Designing a nanobody against an AraC family regulator

The binder covers a patch of helices and connecting loops on an AraC family transcriptional regulator from Prevotella corporis, possibly one domain of the full protein. The patch mixes hydrophobic side chains with charges of both signs, and the nanobody meets it with its three binding loops, CDR1, CDR2 and CDR3. Every structure and outcome here comes from computation, and none from experiment.

Target sequence: MHTVKEYANHLNVSVKTLTNSVGASSCSTPLKIINDKSILEAKRQLCYTDLKIKEIAFRLGFDEPSYFLKFFKRQTGILPAEFRVL

Starting nanobody: QVQLVESGGGSVQAGGSLRLSCAASGQDLELYFFGWFRQAPGKEREGVAALGWSGSRTYYADSVKGRFTVSLDNAKNTVYLQMNSLKPEDTALYYCAALEPSGRGFLYENNVDYWGQGTQVTVSA

Numbering is sequential along each chain, with no antibody scheme. All substitutions are in the binder, and each design is compared with the parent sequence, the best one so far.

Problem. What happens with glycine 55 to tyrosine in CDR2, plus serine 102 to phenylalanine and arginine 104 to tyrosine in CDR3?

Solution. Computed binding falls sharply, and no reliable complex emerges. Gly55 only grazes the target's Glu82, Ser102 grazes its Asp50 and Arg84, and Arg104 has no lasting contact. Aromatic rings may crowd these polar margins, though no single substitution can be blamed.

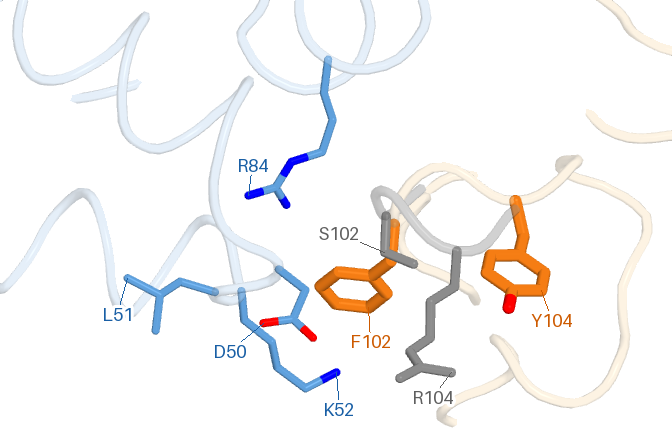
Serine 102 to phenylalanine and arginine 104 to tyrosine, with old side chains gray, new ones orange and the target's Asp50, Leu51, Lys52 and Arg84 blue. The close-ups each come from a single predicted structure, whose polar contacts are dashed; the text follows the consensus of the predictions, so the two can differ.

Problem. What follows from arginine 57 to valine in CDR2 with glycine 103 to arginine in CDR3?

Solution. The result is a predicted gain, and this becomes the parent sequence. Val57 gives up arginine's packing against the target's Glu82, Val85 and Leu86. Gly103 offered only a backbone hydrogen bond to the target's Asp50, whereas Arg103 forms a salt bridge with it, lies against Cys47, Tyr48 and Thr49, and hydrogen bonds to the Thr49 backbone. A long, positive side chain seems suited to this acidic loop, although the two substitutions are not separated.

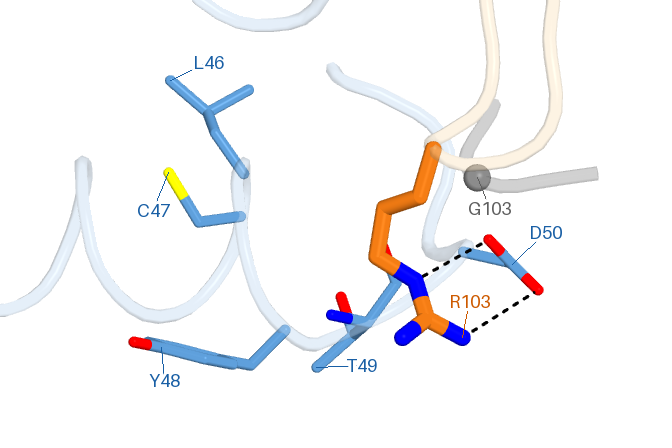
Glycine 103 to arginine beside the target's Leu46, Cys47, Tyr48, Thr49 and Asp50.

Problem. Does aspartate 28 to asparagine, in CDR1, make a difference?

Solution. Computed binding holds about level, and the parent sequence stays. Asp28 rests against the target's Pro65, while Asn28 just brushes Pro65 and Ser66. Neither that packing nor the negative charge appears to count for much.

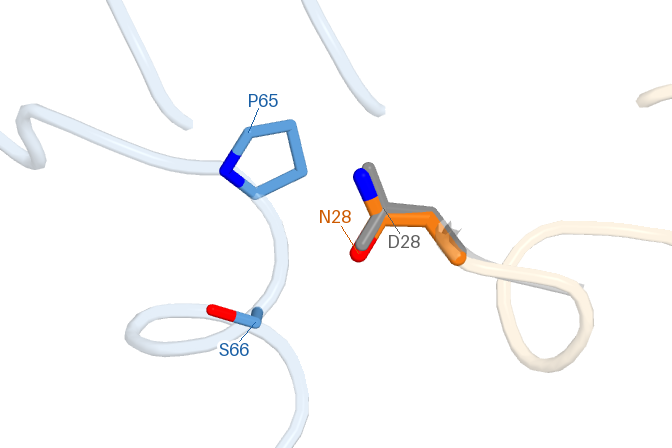
Aspartate 28 to asparagine near the target's Pro65 and Ser66.

Problem. How does proline 101 to alanine, in CDR3, fare?

Solution. It brings a large predicted loss. Alanine keeps the backbone hydrogen bond to the target's Arg84 but lacks proline's packing on Ala81 and Val85. The binder's Arg103 also loses its bond to the target's Thr49 backbone. In this sequence, the ring may both cover hydrophobic surface and steady the loop.

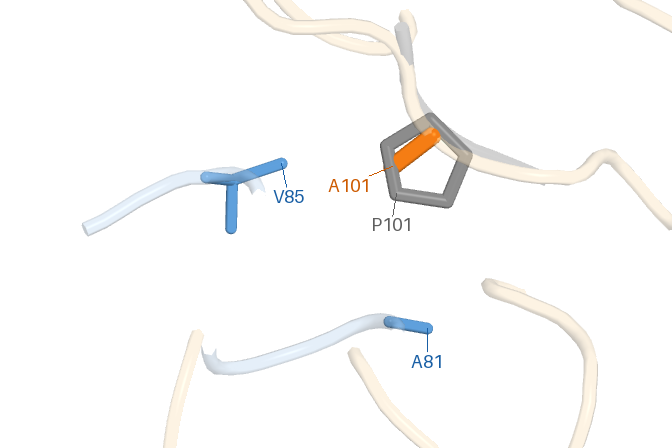
Proline 101 to alanine facing the target's Ala81 and Val85.

Problem. What about phenylalanine 33 to tyrosine in CDR1, with proline 101 to methionine and serine 102 to glutamate in CDR3?

Solution. Computed binding goes far down, with no dependable placement of the nanobody. In the parent, Phe33 and Pro101 both cover the target's Ala81 and Val85. An added hydroxyl or a flexible methionine could disturb that fit, and Glu102 could be repelled by the target's Asp50.

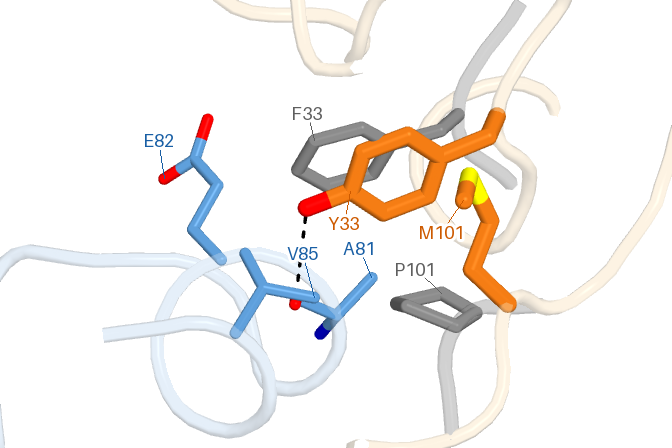
Proline 101 to methionine and phenylalanine 33 to tyrosine by the target's Ala81, Glu82 and Val85.

Problem. What does phenylalanine 106 to leucine do in CDR3?

Solution. Computed binding goes up, and the substitution is carried forward. Phe106 leans on the target's Val85, yet Leu106 has no stable contact. Elsewhere, the binder's Pro101 now packs against the target's Arg84, and Arg103 trades its bond to the target's Thr49 backbone for one from its own backbone to Asp50. The benefit is probably indirect, with the smaller side chain letting CDR3 settle differently.

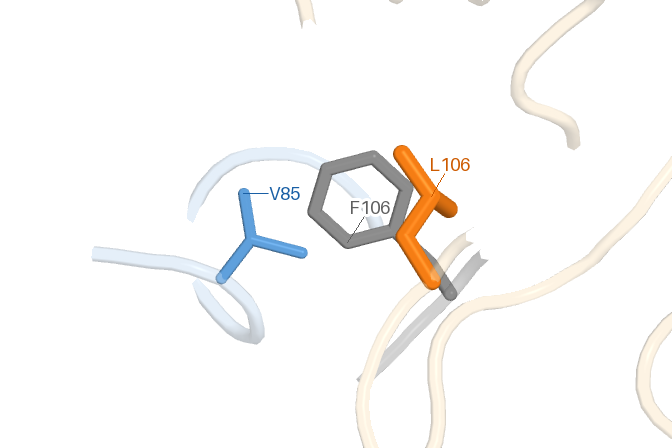
Phenylalanine 106 to leucine near the target's Val85.

Problem. Where do aspartate 28 to asparagine, valine 57 to serine and proline 101 to alanine lead together?

Solution. They lead to a steep predicted loss. Asn28 loosens contact with the target's Pro65, Ser57 only skims the Glu82 that Val57 has come to rest on, and Ala101 no longer reaches Val85. The binder's Trp53 loses its backbone bond to the target's Glu82, and Arg103 its hydrogen bonds to Tyr48 and Asp50, suggesting that the disturbance spreads.

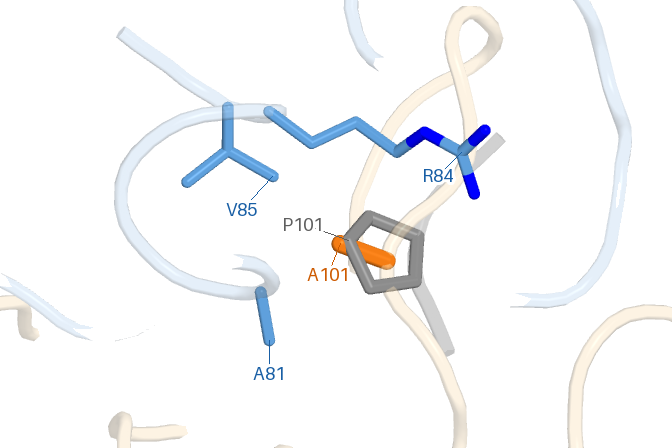
Proline 101 to alanine with the target's Ala81, Arg84 and Val85.

Problem. What if only aspartate 28 to asparagine and proline 101 to alanine are made?

Solution. Computed binding again drops a long way, so the loss does not require Ser57. Ala101 misses the target's Val85, and Arg103 sheds the same hydrogen bonds while gaining contact with the target's Cys47. Since Asn28 was neutral earlier, alanine is the likelier cause.

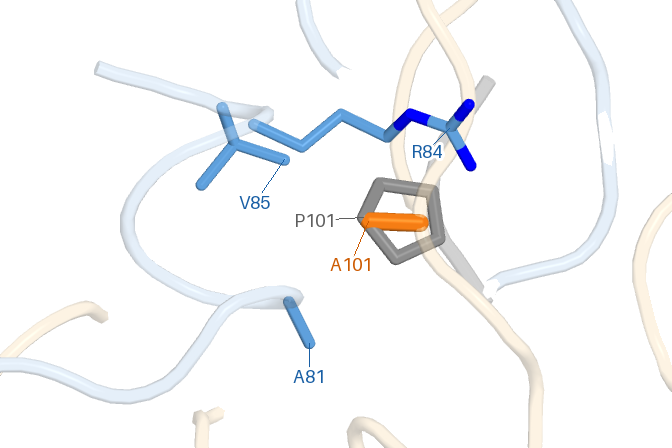
Proline 101 to alanine against the target's Ala81, Arg84 and Val85.

Problem. And proline 101 to alanine by itself, now that Leu106 is present?

Solution. The predicted loss is large, so alanine alone is enough to cause it. Ala101 holds the target's Arg84 but releases Ala81 and Val85. The binder's Glu100 comes off the target's Ile53, and Arg103 again loses its hydrogen bonds to Tyr48 and Asp50. Proline seems to support its neighbors here.

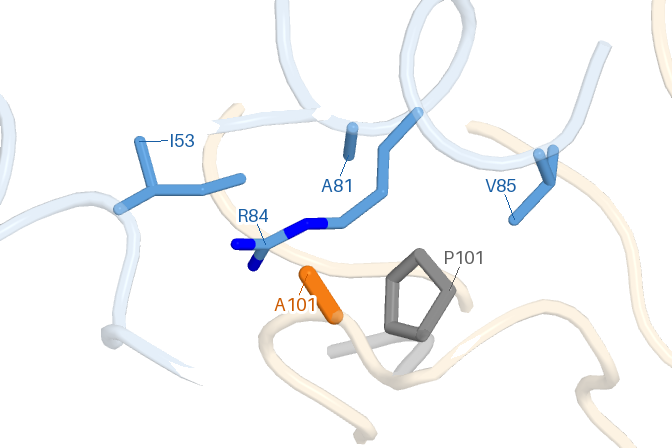
Proline 101 to alanine among the target's Ile53, Ala81, Arg84 and Val85.

Problem. What comes of aspartate 28 to glycine, with serine 54 to alanine and tyrosine 59 to phenylalanine in CDR2?

Solution. Computed binding declines heavily. Gly28 leaves the target's Pro65, and Phe59 loses tyrosine's contact with Val85. Ala54 lacks serine's side-chain and backbone hydrogen bonds to the target's Glu82, and Trp53 loses its bond there too. A new salt bridge from the binder's Asp113 to the target's Lys54 does not compensate. Losing the hold on Glu82 is a plausible cause, though not an isolated one.

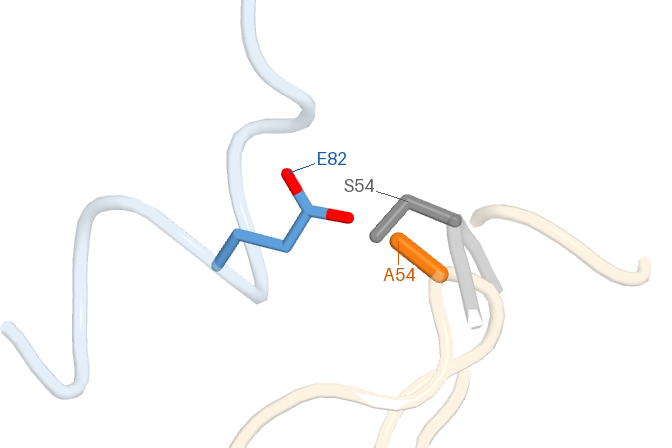
Serine 54 to alanine opposite the target's Glu82.

Problem. How does proline 101 to alanine behave alongside glycine 105 to arginine, also in CDR3?

Solution. The pair gives a major predicted loss. Position 105 makes no lasting contact as either residue, and Ala101 retains only its backbone bond to the target's Arg84. With Arg103 once more missing its hydrogen bonds to the target's Tyr48 and Asp50, this resembles the effect of alanine alone.

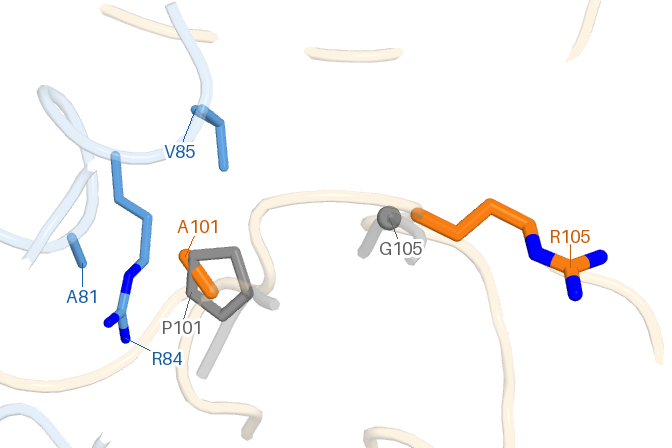
Proline 101 to alanine and glycine 105 to arginine, with the target's Ala81, Arg84 and Val85.

Problem. What results from aspartate 28 to glutamate and glutamate 30 to tryptophan in CDR1, plus serine 54 to leucine?

Solution. Computed binding plunges, and the complex cannot be modelled with confidence. Leucine has no hydroxyl to offer the target's Glu82, and tryptophan may be too bulky where Glu30 lies against the target's Leu79. Both explanations are inferred from the parent's contacts.

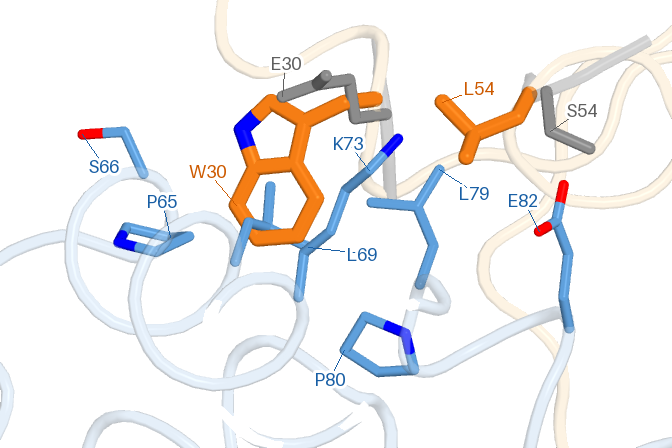
Glutamate 30 to tryptophan and serine 54 to leucine, laid onto the parent's pose near the target's Leu79, Pro80 and Glu82.

Problem. What is the effect of valine 57 to serine and proline 101 to alanine with aspartate 113 to alanine in CDR3?

Solution. Computed binding goes up, and all three enter the parent sequence. Ser57 just touches the target's Glu82, Ala101 keeps Ala81 and Arg84 but not Val85, and Ala113 gives up the salt bridge to Lys52. The binder's Glu100 loses its hold on the target's Ile53, while Arg103 loses its bond to Tyr48 but gains packing on Cys47 and Arg84.

The contacts do not readily explain this gain. Ser57 and Ala101 did poorly alongside Asn28, so removing Asp113 may let CDR3 accommodate alanine, but that substitution is never tried alone. The effect of a residue can depend on the sequence around it.

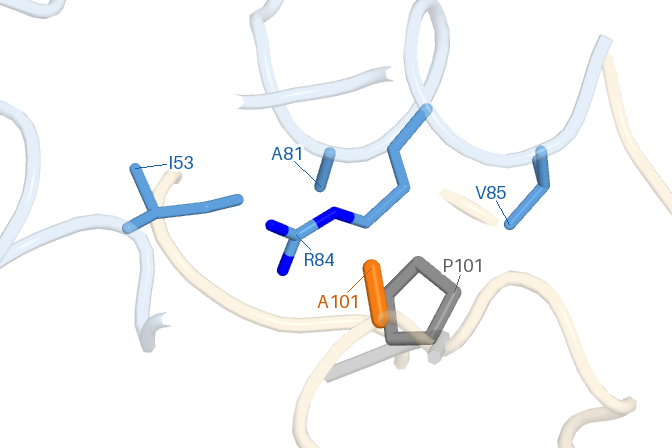
Proline 101 to alanine beside the target's Ile53, Ala81, Arg84 and Val85.

Problem. How do aspartate 28 to glutamate and alanine 101 to leucine compare with this parent?

Solution. They produce a large predicted loss. Glu28 adds a salt bridge to the target's Lys54, and the binder's Glu100 adds one to Lys52. However, Leu101 reaches the target's Val85 at the expense of packing on Ala81 and Arg84, and Arg103 also comes off Arg84. Leucine may be too large to sit closely here, and extra salt bridges evidently guarantee nothing.

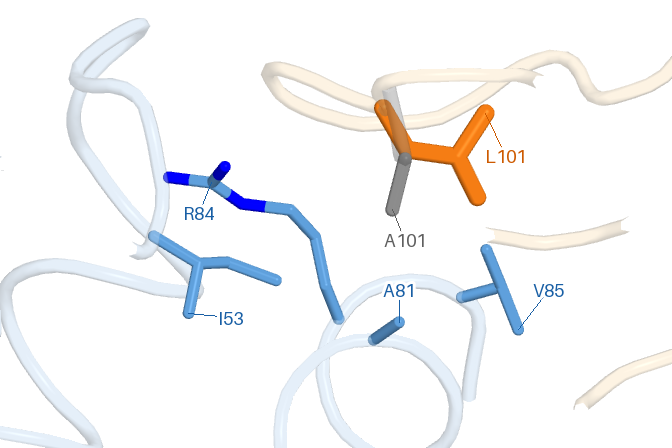
Alanine 101 to leucine with the target's Ile53, Ala81, Arg84 and Val85.

Problem. What happens on changing leucine 31 to serine in CDR1?

Solution. Computed binding goes down markedly. Leu31 nestles among the target's Ile53, Lys54, Pro65 and Leu69, whereas serine touches only Ile53 and Leu69. A small polar side chain probably leaves this largely hydrophobic hollow underfilled.

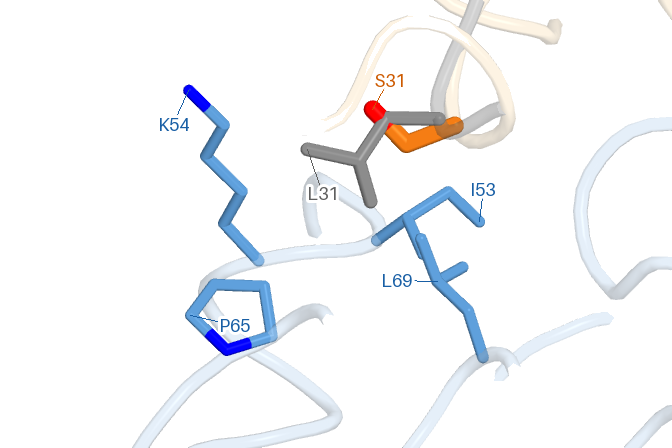
Leucine 31 to serine amid the target's Ile53, Lys54, Pro65 and Leu69.

Problem. What about serine 54 to aspartate, serine 57 to threonine and, in CDR3, glutamate 100 to lysine?

Solution. A severe predicted loss follows, without a trustworthy structure. Asp54 would face the target's Glu82, and Lys100 would stand where glutamate packs on the target's Lys52. Each pairs like charges, so repulsion is a reasonable guess. Thr57 is a milder change at a marginal contact.

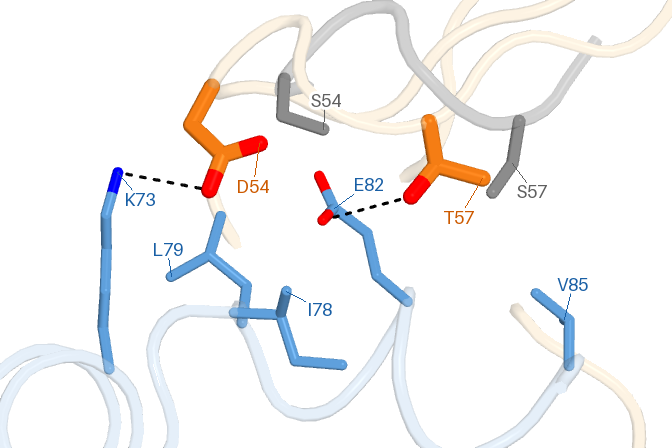
Serine 54 to aspartate and serine 57 to threonine near the target's Leu79, Glu82 and Val85.

Problem. Where do aspartate 28 to glycine, serine 54 to lysine and glutamate 100 to tyrosine take the design?

Solution. Computed binding ends far lower, and the nanobody's position is uncertain. Lysine complements the charge of the target's Glu82 but may be too long to reproduce serine's close hydrogen bonds. Tyr100 removes a negative charge beside the target's Lys52, and Gly28 removes the side chain that meets Pro65. Their effects cannot be separated.

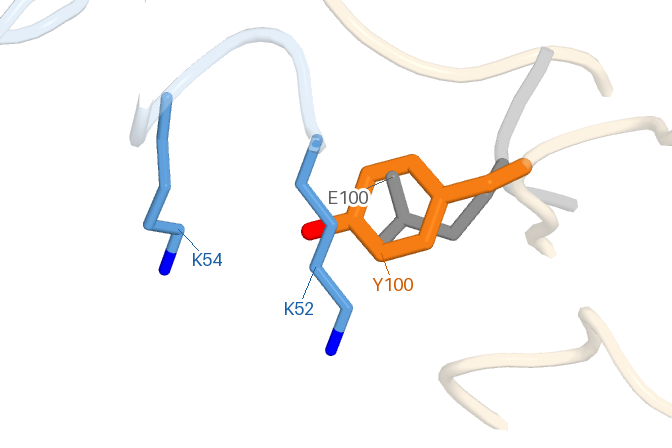
Glutamate 100 to tyrosine, laid onto the parent's pose by the target's Lys52 and Lys54.

Problem. What do phenylalanine 33 to serine and arginine 103 to leucine do together?

Solution. The predicted loss is heavy, and no convincing complex forms. Serine cannot match the ring's coverage of the target's Ala81, Glu82 and Val85. Leucine's side chain can neither form a salt bridge with the target's Asp50 nor hydrogen bond to Thr49. Either change might be enough.

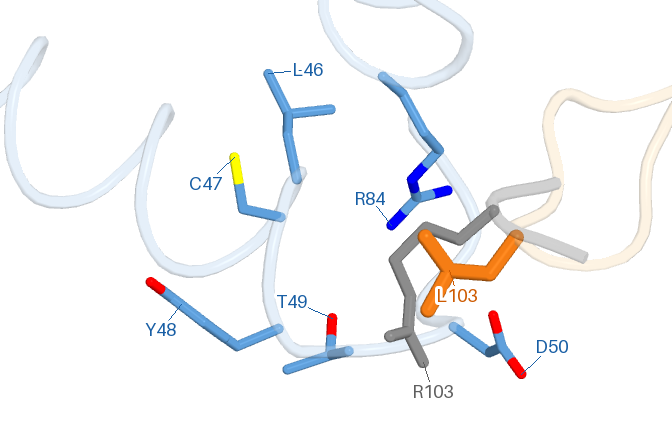
Arginine 103 to leucine near the target's Cys47, Thr49, Asp50 and Arg84.

Problem. How does leucine 31 to tyrosine fare with alanine 101 to leucine?

Solution. Computed binding is greatly reduced, with no reliable arrangement of the two chains. Tyrosine may overfill the hollow by the target's Ile53 and Leu69, while leucine may crowd the place where Ala101 meets the target's Ala81 and Arg84.

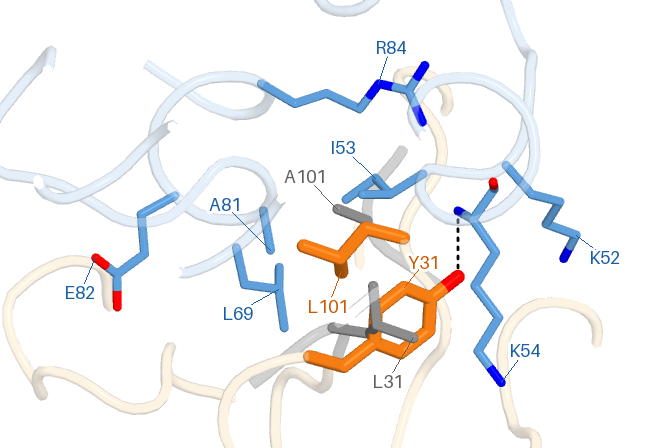
Leucine 31 to tyrosine and alanine 101 to leucine, with the target's Ile53, Leu69, Ala81 and Arg84.

The best design overall carries arginine 57 to serine, proline 101 to alanine, glycine 103 to arginine, phenylalanine 106 to leucine and aspartate 113 to alanine. Its computed binding is far above that of the start, and its interface is modelled with confidence.

Final nanobody: QVQLVESGGGSVQAGGSLRLSCAASGQDLELYFFGWFRQAPGKEREGVAALGWSGSSTYYADSVKGRFTVSLDNAKNTVYLQMNSLKPEDTALYYCAALEASRRGLLYENNVAYWGQGTQVTVSA

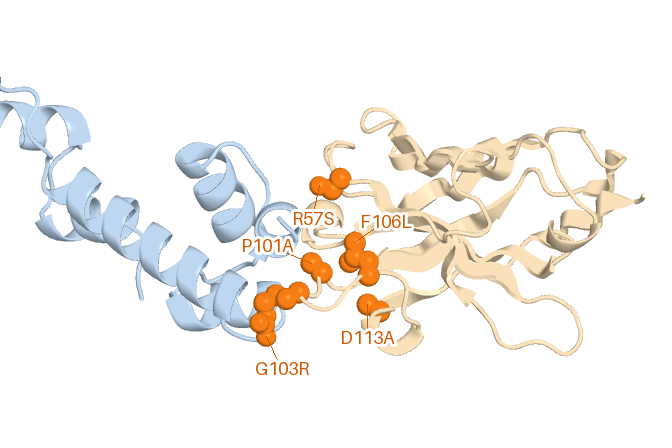
The whole final complex, with the target pale blue, the binder pale orange and side chains that differ from the start as orange spheres.

What, then, does this target want? In CDR1, the predictions favor a medium-sized hydrophobic side chain, Leu31, in the hollow formed by the target's Ile53, Lys54, Pro65 and Leu69, and an aromatic Phe33 over its Ala81 and Val85. In CDR2, they favor a small hydrogen-bonding Ser54 at the target's Glu82, supported by the Trp53 backbone. In CDR3, they favor a long, positive Arg103 at the target's Thr49 and Asp50, Glu100 beside its Lys52, leucine over phenylalanine at 106, and a compact residue at 101 with its backbone bonded to the target's Arg84. That residue is proline, or alanine when Ser57 and Ala113 accompany it.

The predictions argue against a small polar residue at 31, long side chains at 101, replacing Ser54, and placing like charges opposite the target's Glu82 or Lys52. Apart from serine at 31, those warnings rest on combined substitutions, so they are less certain.